# Shaping a nanobody against RsfS

The target is the ribosomal silencing factor RsfS from Lactobacillales.

Target sequence: MTNQLNRPLMELIVKAADDRLGQDIVALEVNQLTPLADYFVIVSAKNDRQVNAIVESIAEAVEAADYTVKGIEGKDGHAWVLIDCVDVIVHVFNKEVRSHYNIEKLWNDAPLVNLTALLENDDED

Starting nanobody, numbered sequentially along the chain: QLQLVESGGGLVQAGGSMRLSCAASRNFNIYLVGWHRQAPGKQRELVAKILLGQPFYADSVKGRFTISRDNTKNTVYLQMNSLKVEDTAVYYCAAYEGIHEPGHWGQGTQVTVSS

The predicted pose of the binder on its target:
């Protein structure tokens, strides 16, 4: 059985978050650890307004590429917003809230995707 | 392959507290895990769910119930305070296959709240 991970969707989402200056962007390959998605993408924002901007940028990019945004949870609180893009679940945190979770334990549980080349190419003008 | 076992249910007086546990047979730290309940003659309803430390609560239990997880023990907890007779139900632990799609269920644990 071939497990085809939706890497193009994950990369699209990472670029959309980076375009809105999302910080500490992490992609985790989770397909072997949870049935929820192929990837989790985790993004920090410096304030609630930036959380909204990142969420909107991601949702717009996903739909523009003919992928589906199935739902958005937590938008009324703005501290931790979850975007269900079917094959990718995106977690956008206000940085102040993110410090209260032991998020680093996730990296022990799931392979990190190397985003260096993807993000460096975006920074080249 | 994921097996979920609930425990901690029983009889409690109204106003009291009780803690339910849902133990998993393997690491489920990045699963969405939730508690549902089914009262006699009613449909099963969401009580609370948790993903990566982010809890989500039904309105009927906000402020009274707390969901949490201990990733070192592969266990999710439901702390139930200020219990009411209407909280009487079988409580089921579920691991989700989508954000709104509970898929793997435990066998349930009875909670009975007496007046």
């Amino acid at each position: 059985m071939t497990n085809q991970l939706n890497r193009p969707l994950m990369e699209l989402i990472v670029k959309a978050a980076d375009d809105r200056l999302g910080q500490d962007i992490v992609a985790l390959e989770v397909n072997q650890l949870t049935p929820l998605a192929d990837y989790f993408v985790i993004v920090s924002a410096k304030n609630d307004r930036q959380v909204n901007a990142i969420v909107e940028s991601i949702a717009e990019a996903v739909e523009a590429a003919d992928y589906t945004v199935k739902g958005i949870e937590g938008k009324d609180g703005h501290a931790w917003v979850l975007i269900d893009c079917v094959d990718v679940i995106v977690h956008v945190f206000n940085k102040e809230v993110r410090s209260h979770y032991n998020i680093e334990k996730l990296w022990n549980d799931a392979p990190l995707v190397n985003l260096t080349a993807l993000l460096e190419n975006d920074d080249e003008d | 392959q994921l097996q979920l076992v609930e425990s901690g249910g029983g009889l409690v007086q109204a106003g009291g507290s009780m803690r339910l546990s849902c133990a998993a047979s393997r690491n489920f730290n990045i699963y969405l895990v939730g508690w549902h309940r089914q009262a006699p003659g009613k449909q099963r309803e969401l009580v609370a769910k948790i993903l990566l430390g982010q809890p989500f609560y039904a309105d009927s239990v906000k402020g009274r119930f707390t969901i949490s997880r201990d990733n070192t023990k592969n266990t999710v907890y439901l702390q139930m305070n200020s219990l009411k007779v209407e909280d009487t139900a079988v409580y089921y632990c579920a691991a989700y296959e989508g954000i709104h799609e509970p898929g793997h269920w435990g066998q349930g644990t009875q909670v009975t709240v007496s007046s």

All structures and binding changes here are a computer model's predictions, not laboratory observations.

## Step 1

True or false: N27W, N29W and E101R together change binding very little. False; predicted binding deteriorates sharply from the start.

In the starting binder, N27 grazes target D109, N29 hydrogen-bonds to it, and E101 forms a salt bridge with target K70. The variant has no reliable pose, but arginine would plausibly repel that lysine.

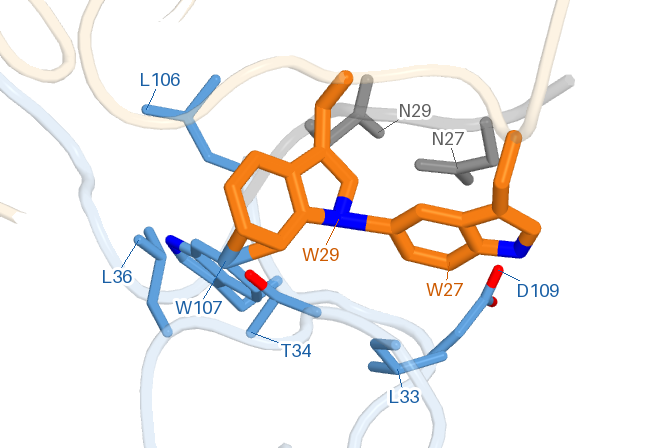
N27W and N29W near target W107 and D109, with old side chains gray, new ones orange and target residues blue. Each close-up shows one of several predicted models, with close polar atoms joined by dashes; only those that persist from model to model count as bonds in the text.

## Step 2

Is the F56A, E101A variant a poorer binder than the starting design? Yes, it is predicted to be much poorer.

Binder F56 normally rests against target E73. Alanines supply neither that ring nor the charge that pairs with target K70, which may be why no convincing complex emerges.

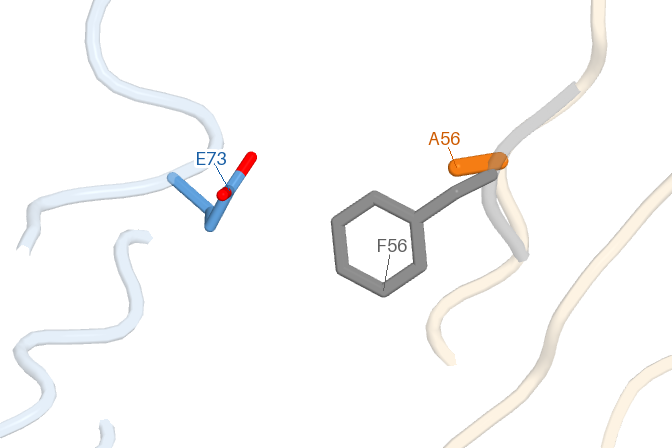
F56A overlaid on the earlier pose, beside target E73.

## Step 3

Are L52H and F56Y predicted to strengthen or weaken binding? To weaken it greatly.

Binder L52 sits among target F40, W80, H91 and L106. Histidine may be too polar for this largely hydrophobic patch, though the variant's placement is uncertain and the hydroxyl added to binder F56 could also matter.

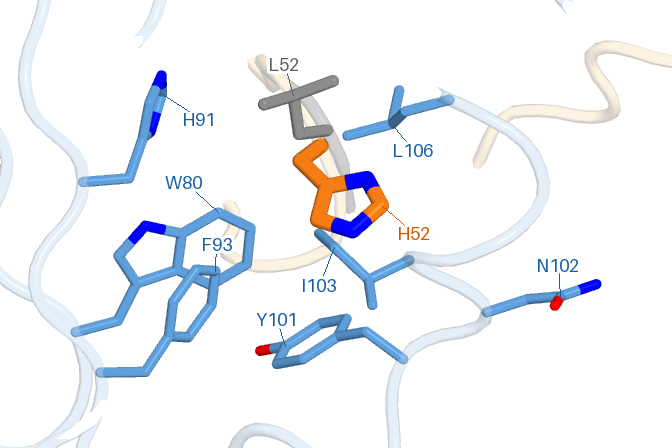
L52H overlaid on the earlier pose, near target W80, H91 and L106.

## Step 4

Should the combination of I30N, L52M and E97L be avoided? Yes, modelled binding drops steeply.

Binder I30, in CDR1, lies against target loop residues V30, L33 and T34, while binder E97 meets target P35. Polar asparagine probably replaces isoleucine's packing poorly, but there is no dependable structure, and all three mutations remain suspects.

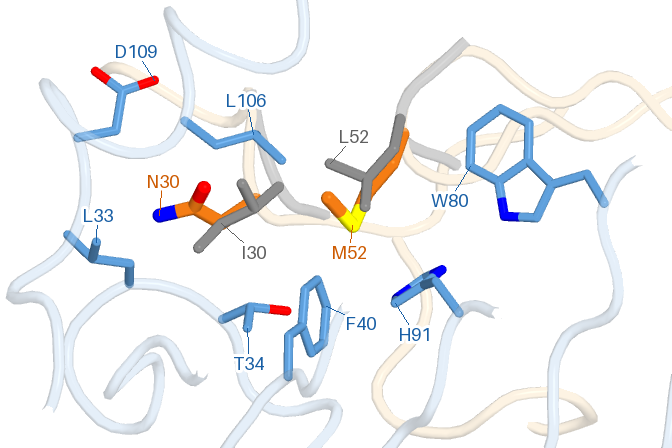
I30N and L52M overlaid on the earlier pose, near target L33, T34 and F40.

## Step 5

What's the likely effect of L51R, G53S and E101S? Likely a large loss in binding.

In the binder's CDR2, L51 nestles among target L36, F40, L82 and H91, while G53 only skims the surface. The variant cannot be placed reliably; burying a charge and giving up the bridge to target K70 are both plausible costs.

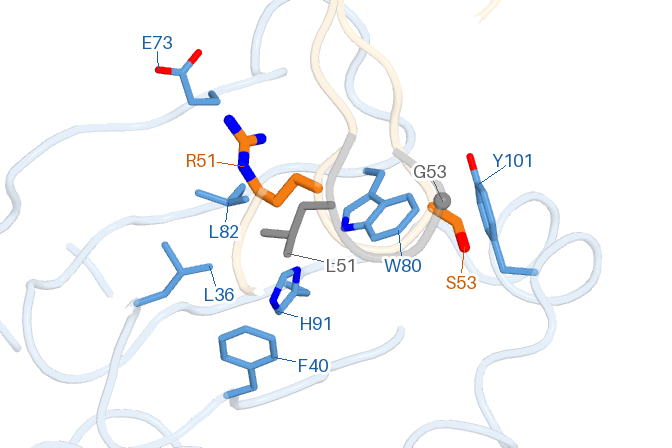
L51R and G53S overlaid on the earlier pose, near target L36, F40 and W80.

## Step 6

Would the N29D, I30D, Q54L variant bind better or worse than the best design so far? Worse; predicted binding drops.

Two aspartates arrive where binder N29 hydrogen-bonded to acidic target D109, so repulsion is possible. Binder Q54 lay against target W80, but the uncertain pose leaves leucine's effect unknown.

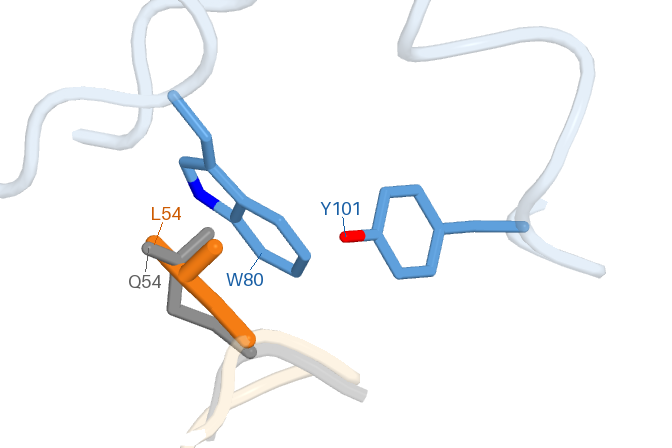
Q54L overlaid on the earlier pose, beside target W80 and Y101.

## Step 7

True or false: L51S with E97F leaves binding much the same. False; computed binding falls a long way.

Serine is probably too small and polar for binder L51's hydrophobic site. Phenylalanine also replaces the glutamate beside target P35, and there is no trustworthy pose to help separate the effects.

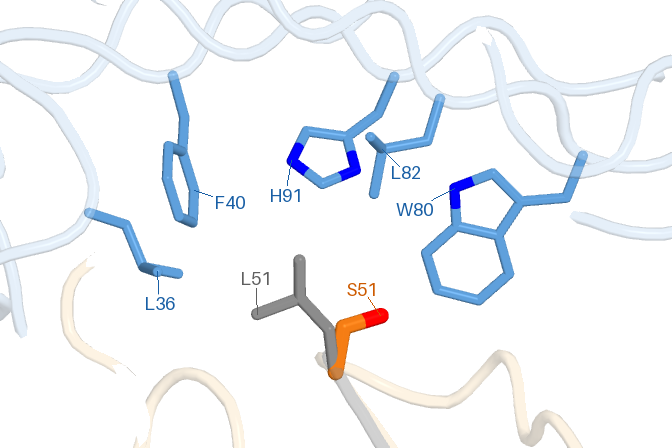
L51S overlaid on the earlier pose, among target L36, F40, L82 and H91.

## Step 8

Is the I30D, Q54L, F56I variant a poorer binder than the best design so far? Yes, far poorer in the prediction.

The binder trades a hydrophobic side chain for a charge beside target L33 and loses its ring against target E73. Either could hurt, though the model settles on no clear arrangement.

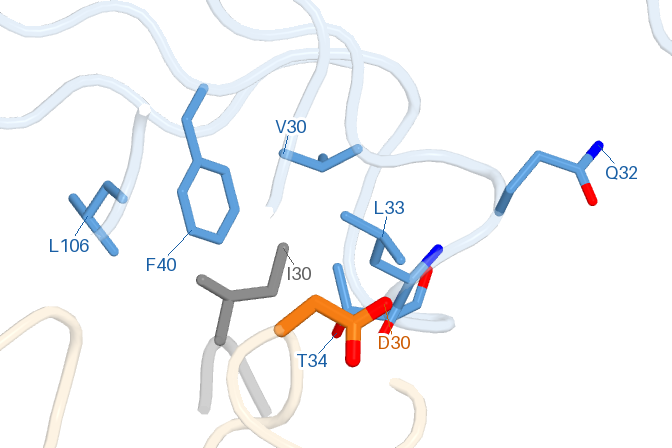
I30D overlaid on the earlier pose, near target V30, L33 and T34.

## Step 9

Are Q54L and I99L predicted to strengthen or weaken binding? To strengthen it, and both mutations carry forward.

Binder L54 keeps glutamine's contact with target W80 and adds L82, plausibly a better hydrophobic match for these strand residues. In CDR3, binder L99 retains target D84 and I89 but lets go of E73 and L82. Binder I30 also reaches target F40. Neither mutation can be credited alone.

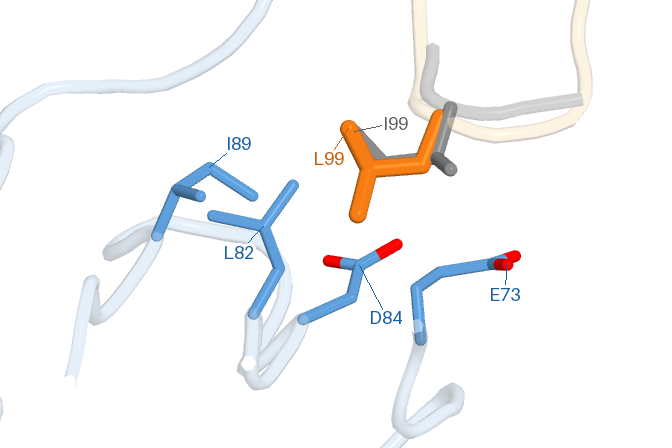
I99L near target E73, L82, D84 and I89.

## Step 10

Should P55V with H100V be avoided? Yes, predicted binding falls below that of the step 9 design.

Binder H100 hydrogen-bonds to target E73, which valine's side chain cannot do, and binder P55's faint contact with target Y101 fades. Binder K49 also loses its salt bridge to target E73, and binder L51 leaves target H91. The acidic residue seems to favor polar partners.

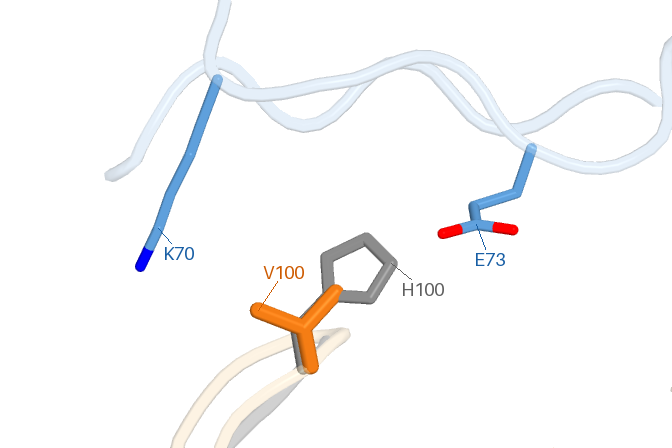
H100V beside target K70 and E73.

## Step 11

What's the likely effect of L51M, L54M and E97I? Likely a severe loss in binding.

Beforehand, binder L51 touches target L36, F40 and H91, binder L54 covers target W80 and L82, and binder E97 meets target P35. Flexible methionines might pack less firmly, but with no reliable pose the contacts don't explain the loss.

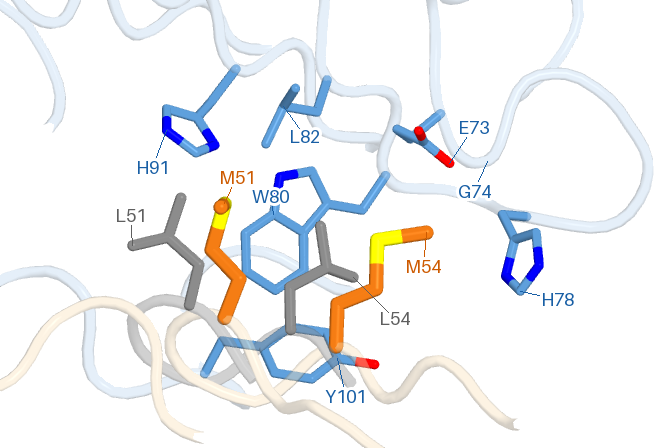
L51M and L54M near target W80, L82 and H91.

## Step 12

Would the Y31R, G53D variant bind better or worse than the best design so far? Much worse, according to the model.

Binder Y31 leans on target P35, a common ring-to-proline pairing, and binder G53 brushes target W80 and Y101. Charges may suit neither spot, although the new geometry is unresolved.

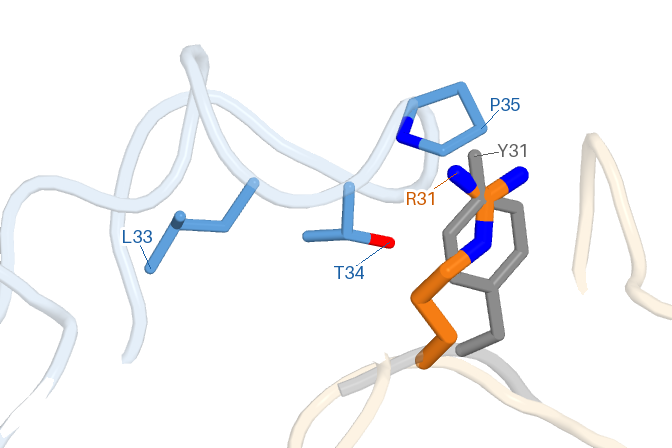
Y31R beside target L33, T34 and P35.

## Step 13

True or false: I30Y, L54F and H100R change binding very little. False; predicted binding improves greatly, and all three carry forward.

Binder Y30 keeps isoleucine's contacts with target L33, T34 and F40, including its backbone hydrogen bond to T34. The longer side chain also reaches target W107, D109 and A110, hydrogen-bonding to D109 and the A110 backbone.

Binder F54 stays on target W80 and exchanges L82 for F93 and I103, a natural setting for an aromatic ring. Binder R100 turns histidine's hydrogen bond with target E73 into a salt bridge. Any of these could contribute to the gain.

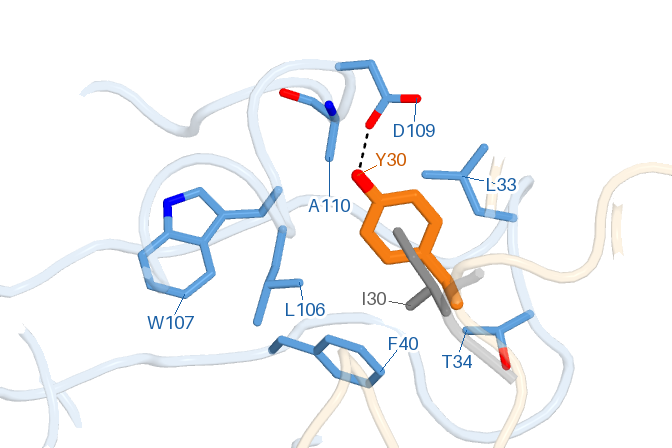
I30Y among target L33, T34, F40, W107, D109 and A110.

## Step 14

Is the L52S, F54L, G98Y variant a poorer binder than the step 13 design? Yes, it is predicted to be far poorer.

Binder S52 leaves target F40 for L106 and a hydrogen bond to W107. Binder L54 swaps target I103 for Y101, and binder Y98, like glycine, hardly reaches target L36. Binder Y30 also loses packing against target T34 and F40 and its bond to A110, suggesting that the disruption spreads.

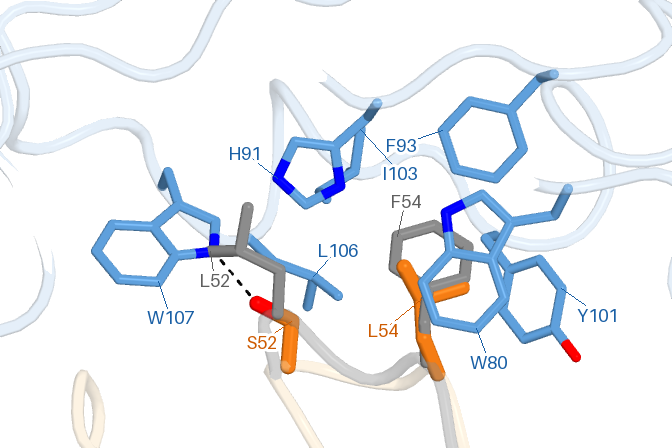
F54L and L52S near target W80, F93, L106 and W107.

## Step 15

Are L51W and G53V predicted to strengthen or weaken binding? To weaken it substantially.

Binder W51 loses target L36 but adds I42, L82 and I89, while binder V53 presses on target Y101 and L106. The extra bulk may displace binder Y30, which gains a hydrogen bond to the target's L106 backbone but loses its W107 contact and its bond to D109.

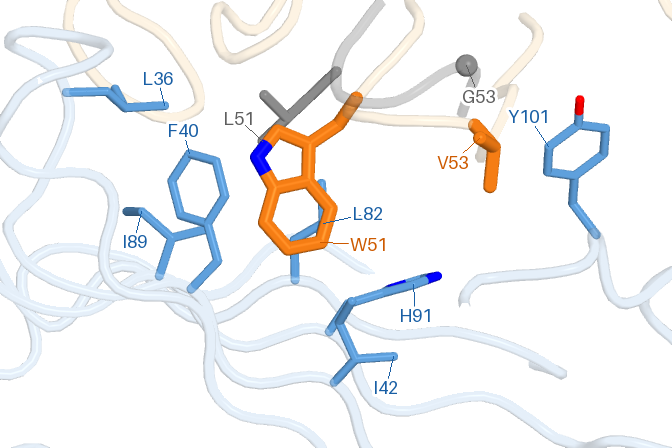
L51W and G53V near target F40, I42, H91 and L106.

## Step 16

Should the combination of Y30D, F54L and R100F be avoided? Yes, expected binding plunges.

No dependable pose results. The loss presumably reflects some mix of removing the binder's tyrosine network, its ring beside target W80 and F93, and its positive charge at target E73.

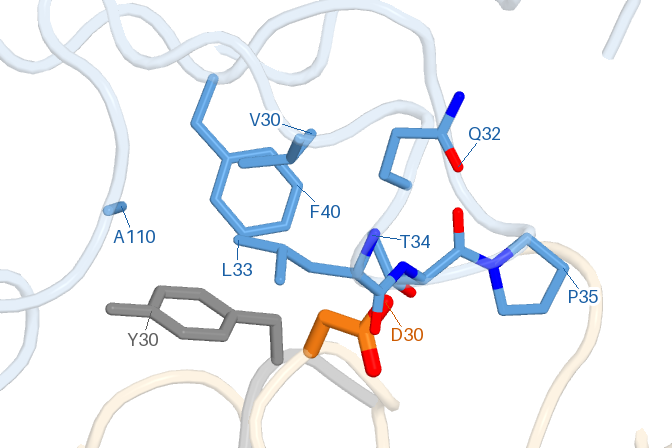
Y30D overlaid on the earlier pose, near target L33, T34, F40 and A110.

## Step 17

What's the likely effect of Y30I with L32Y? Likely a large loss in binding.

Isoleucine cannot make tyrosine's hydrogen bonds to target D109 and A110, and a ring may crowd the place where binder L32 meets target L36. The variant's placement is uncertain, so both explanations are tentative.

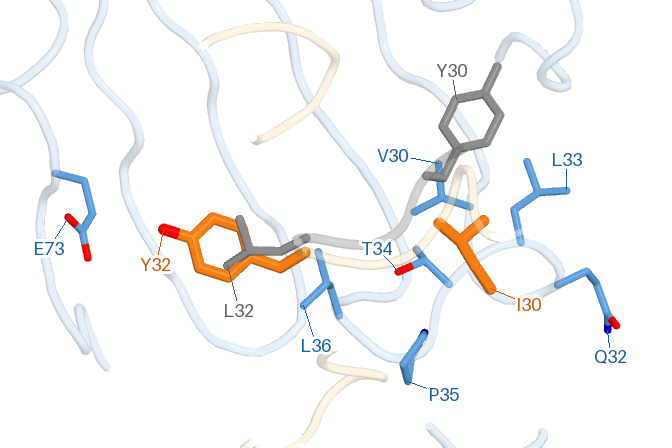
Y30I and L32Y overlaid on the earlier pose, near target L33, T34 and L36.

## Step 18

Would the L52K, L99I variant bind better or worse than the best design so far? Far worse, the model predicts.

Binder K52 leaves target F40 but meets L106 and W107, hydrogen-bonds to the L106 backbone and forms a salt bridge with D109. Binder I99 adds target E73. Elsewhere, binder Y30 gains contacts while binder Y31 loses target T34. The contacts don't readily explain the drop, though partly burying lysine may be costly.

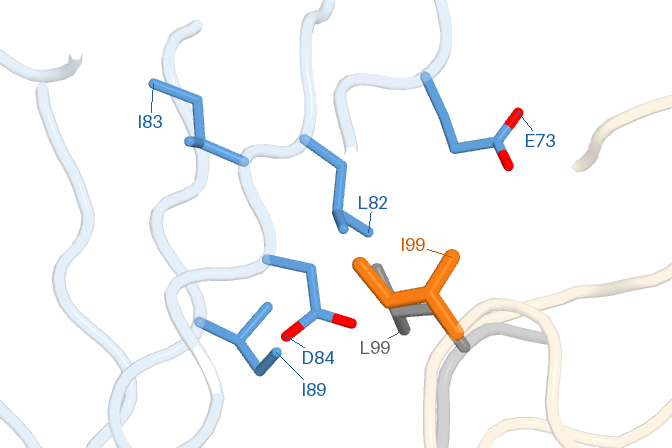
L99I near target E73, L82, D84 and I89.

## What RsfS wants from a binder

The best design overall comes from step 13. It differs from the start by I30Y, Q54F, I99L and H100R, has a confidently modelled interface, and is predicted to bind far better.

Final sequence: QLQLVESGGGLVQAGGSMRLSCAASRNFNYYLVGWHRQAPGKQRELVAKILLGFPFYADSVKGRFTISRDNTKNTVYLQMNSLKVEDTAVYYCAAYEGLREPGHWGQGTQVTVSS

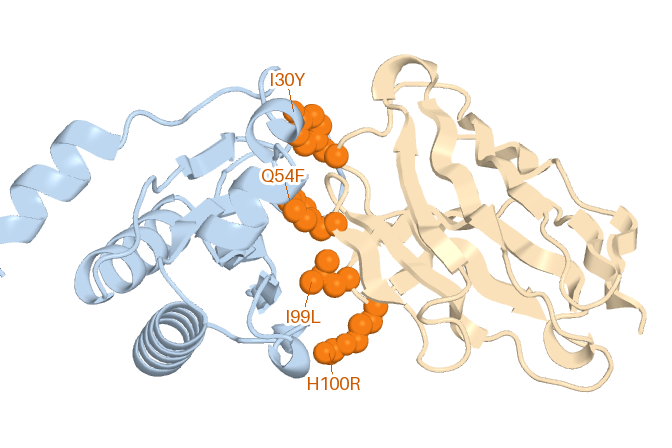
The final complex, with the target pale blue, the binder pale orange and side chains that differ from the start as orange spheres.

In the binder's CDR1, the predictions favor tyrosine at 30, spanning target L33, F40 and W107 and hydrogen-bonding to D109 and A110. Binder Y31 and L32 cover the target loop from T34 to L36.

In CDR2, they favor leucines at 51 and 52 against target F40, glycine at 53, and phenylalanines at 54 and 56 around target W80. In CDR3, leucine at 99 lies on target L82, D84 and I89. Complementary charges complete the interface: binder K49 and R100 pair with target E73, and binder E101 with target K70.

The predictions argue against aspartate or asparagine at binder position 30, polar or charged residues at 51 and 52, extra bulk at 51 and 53, nonpolar residues at 100, and losing the acid at 101. Because every step combines mutations, these preferences for individual positions remain inferences.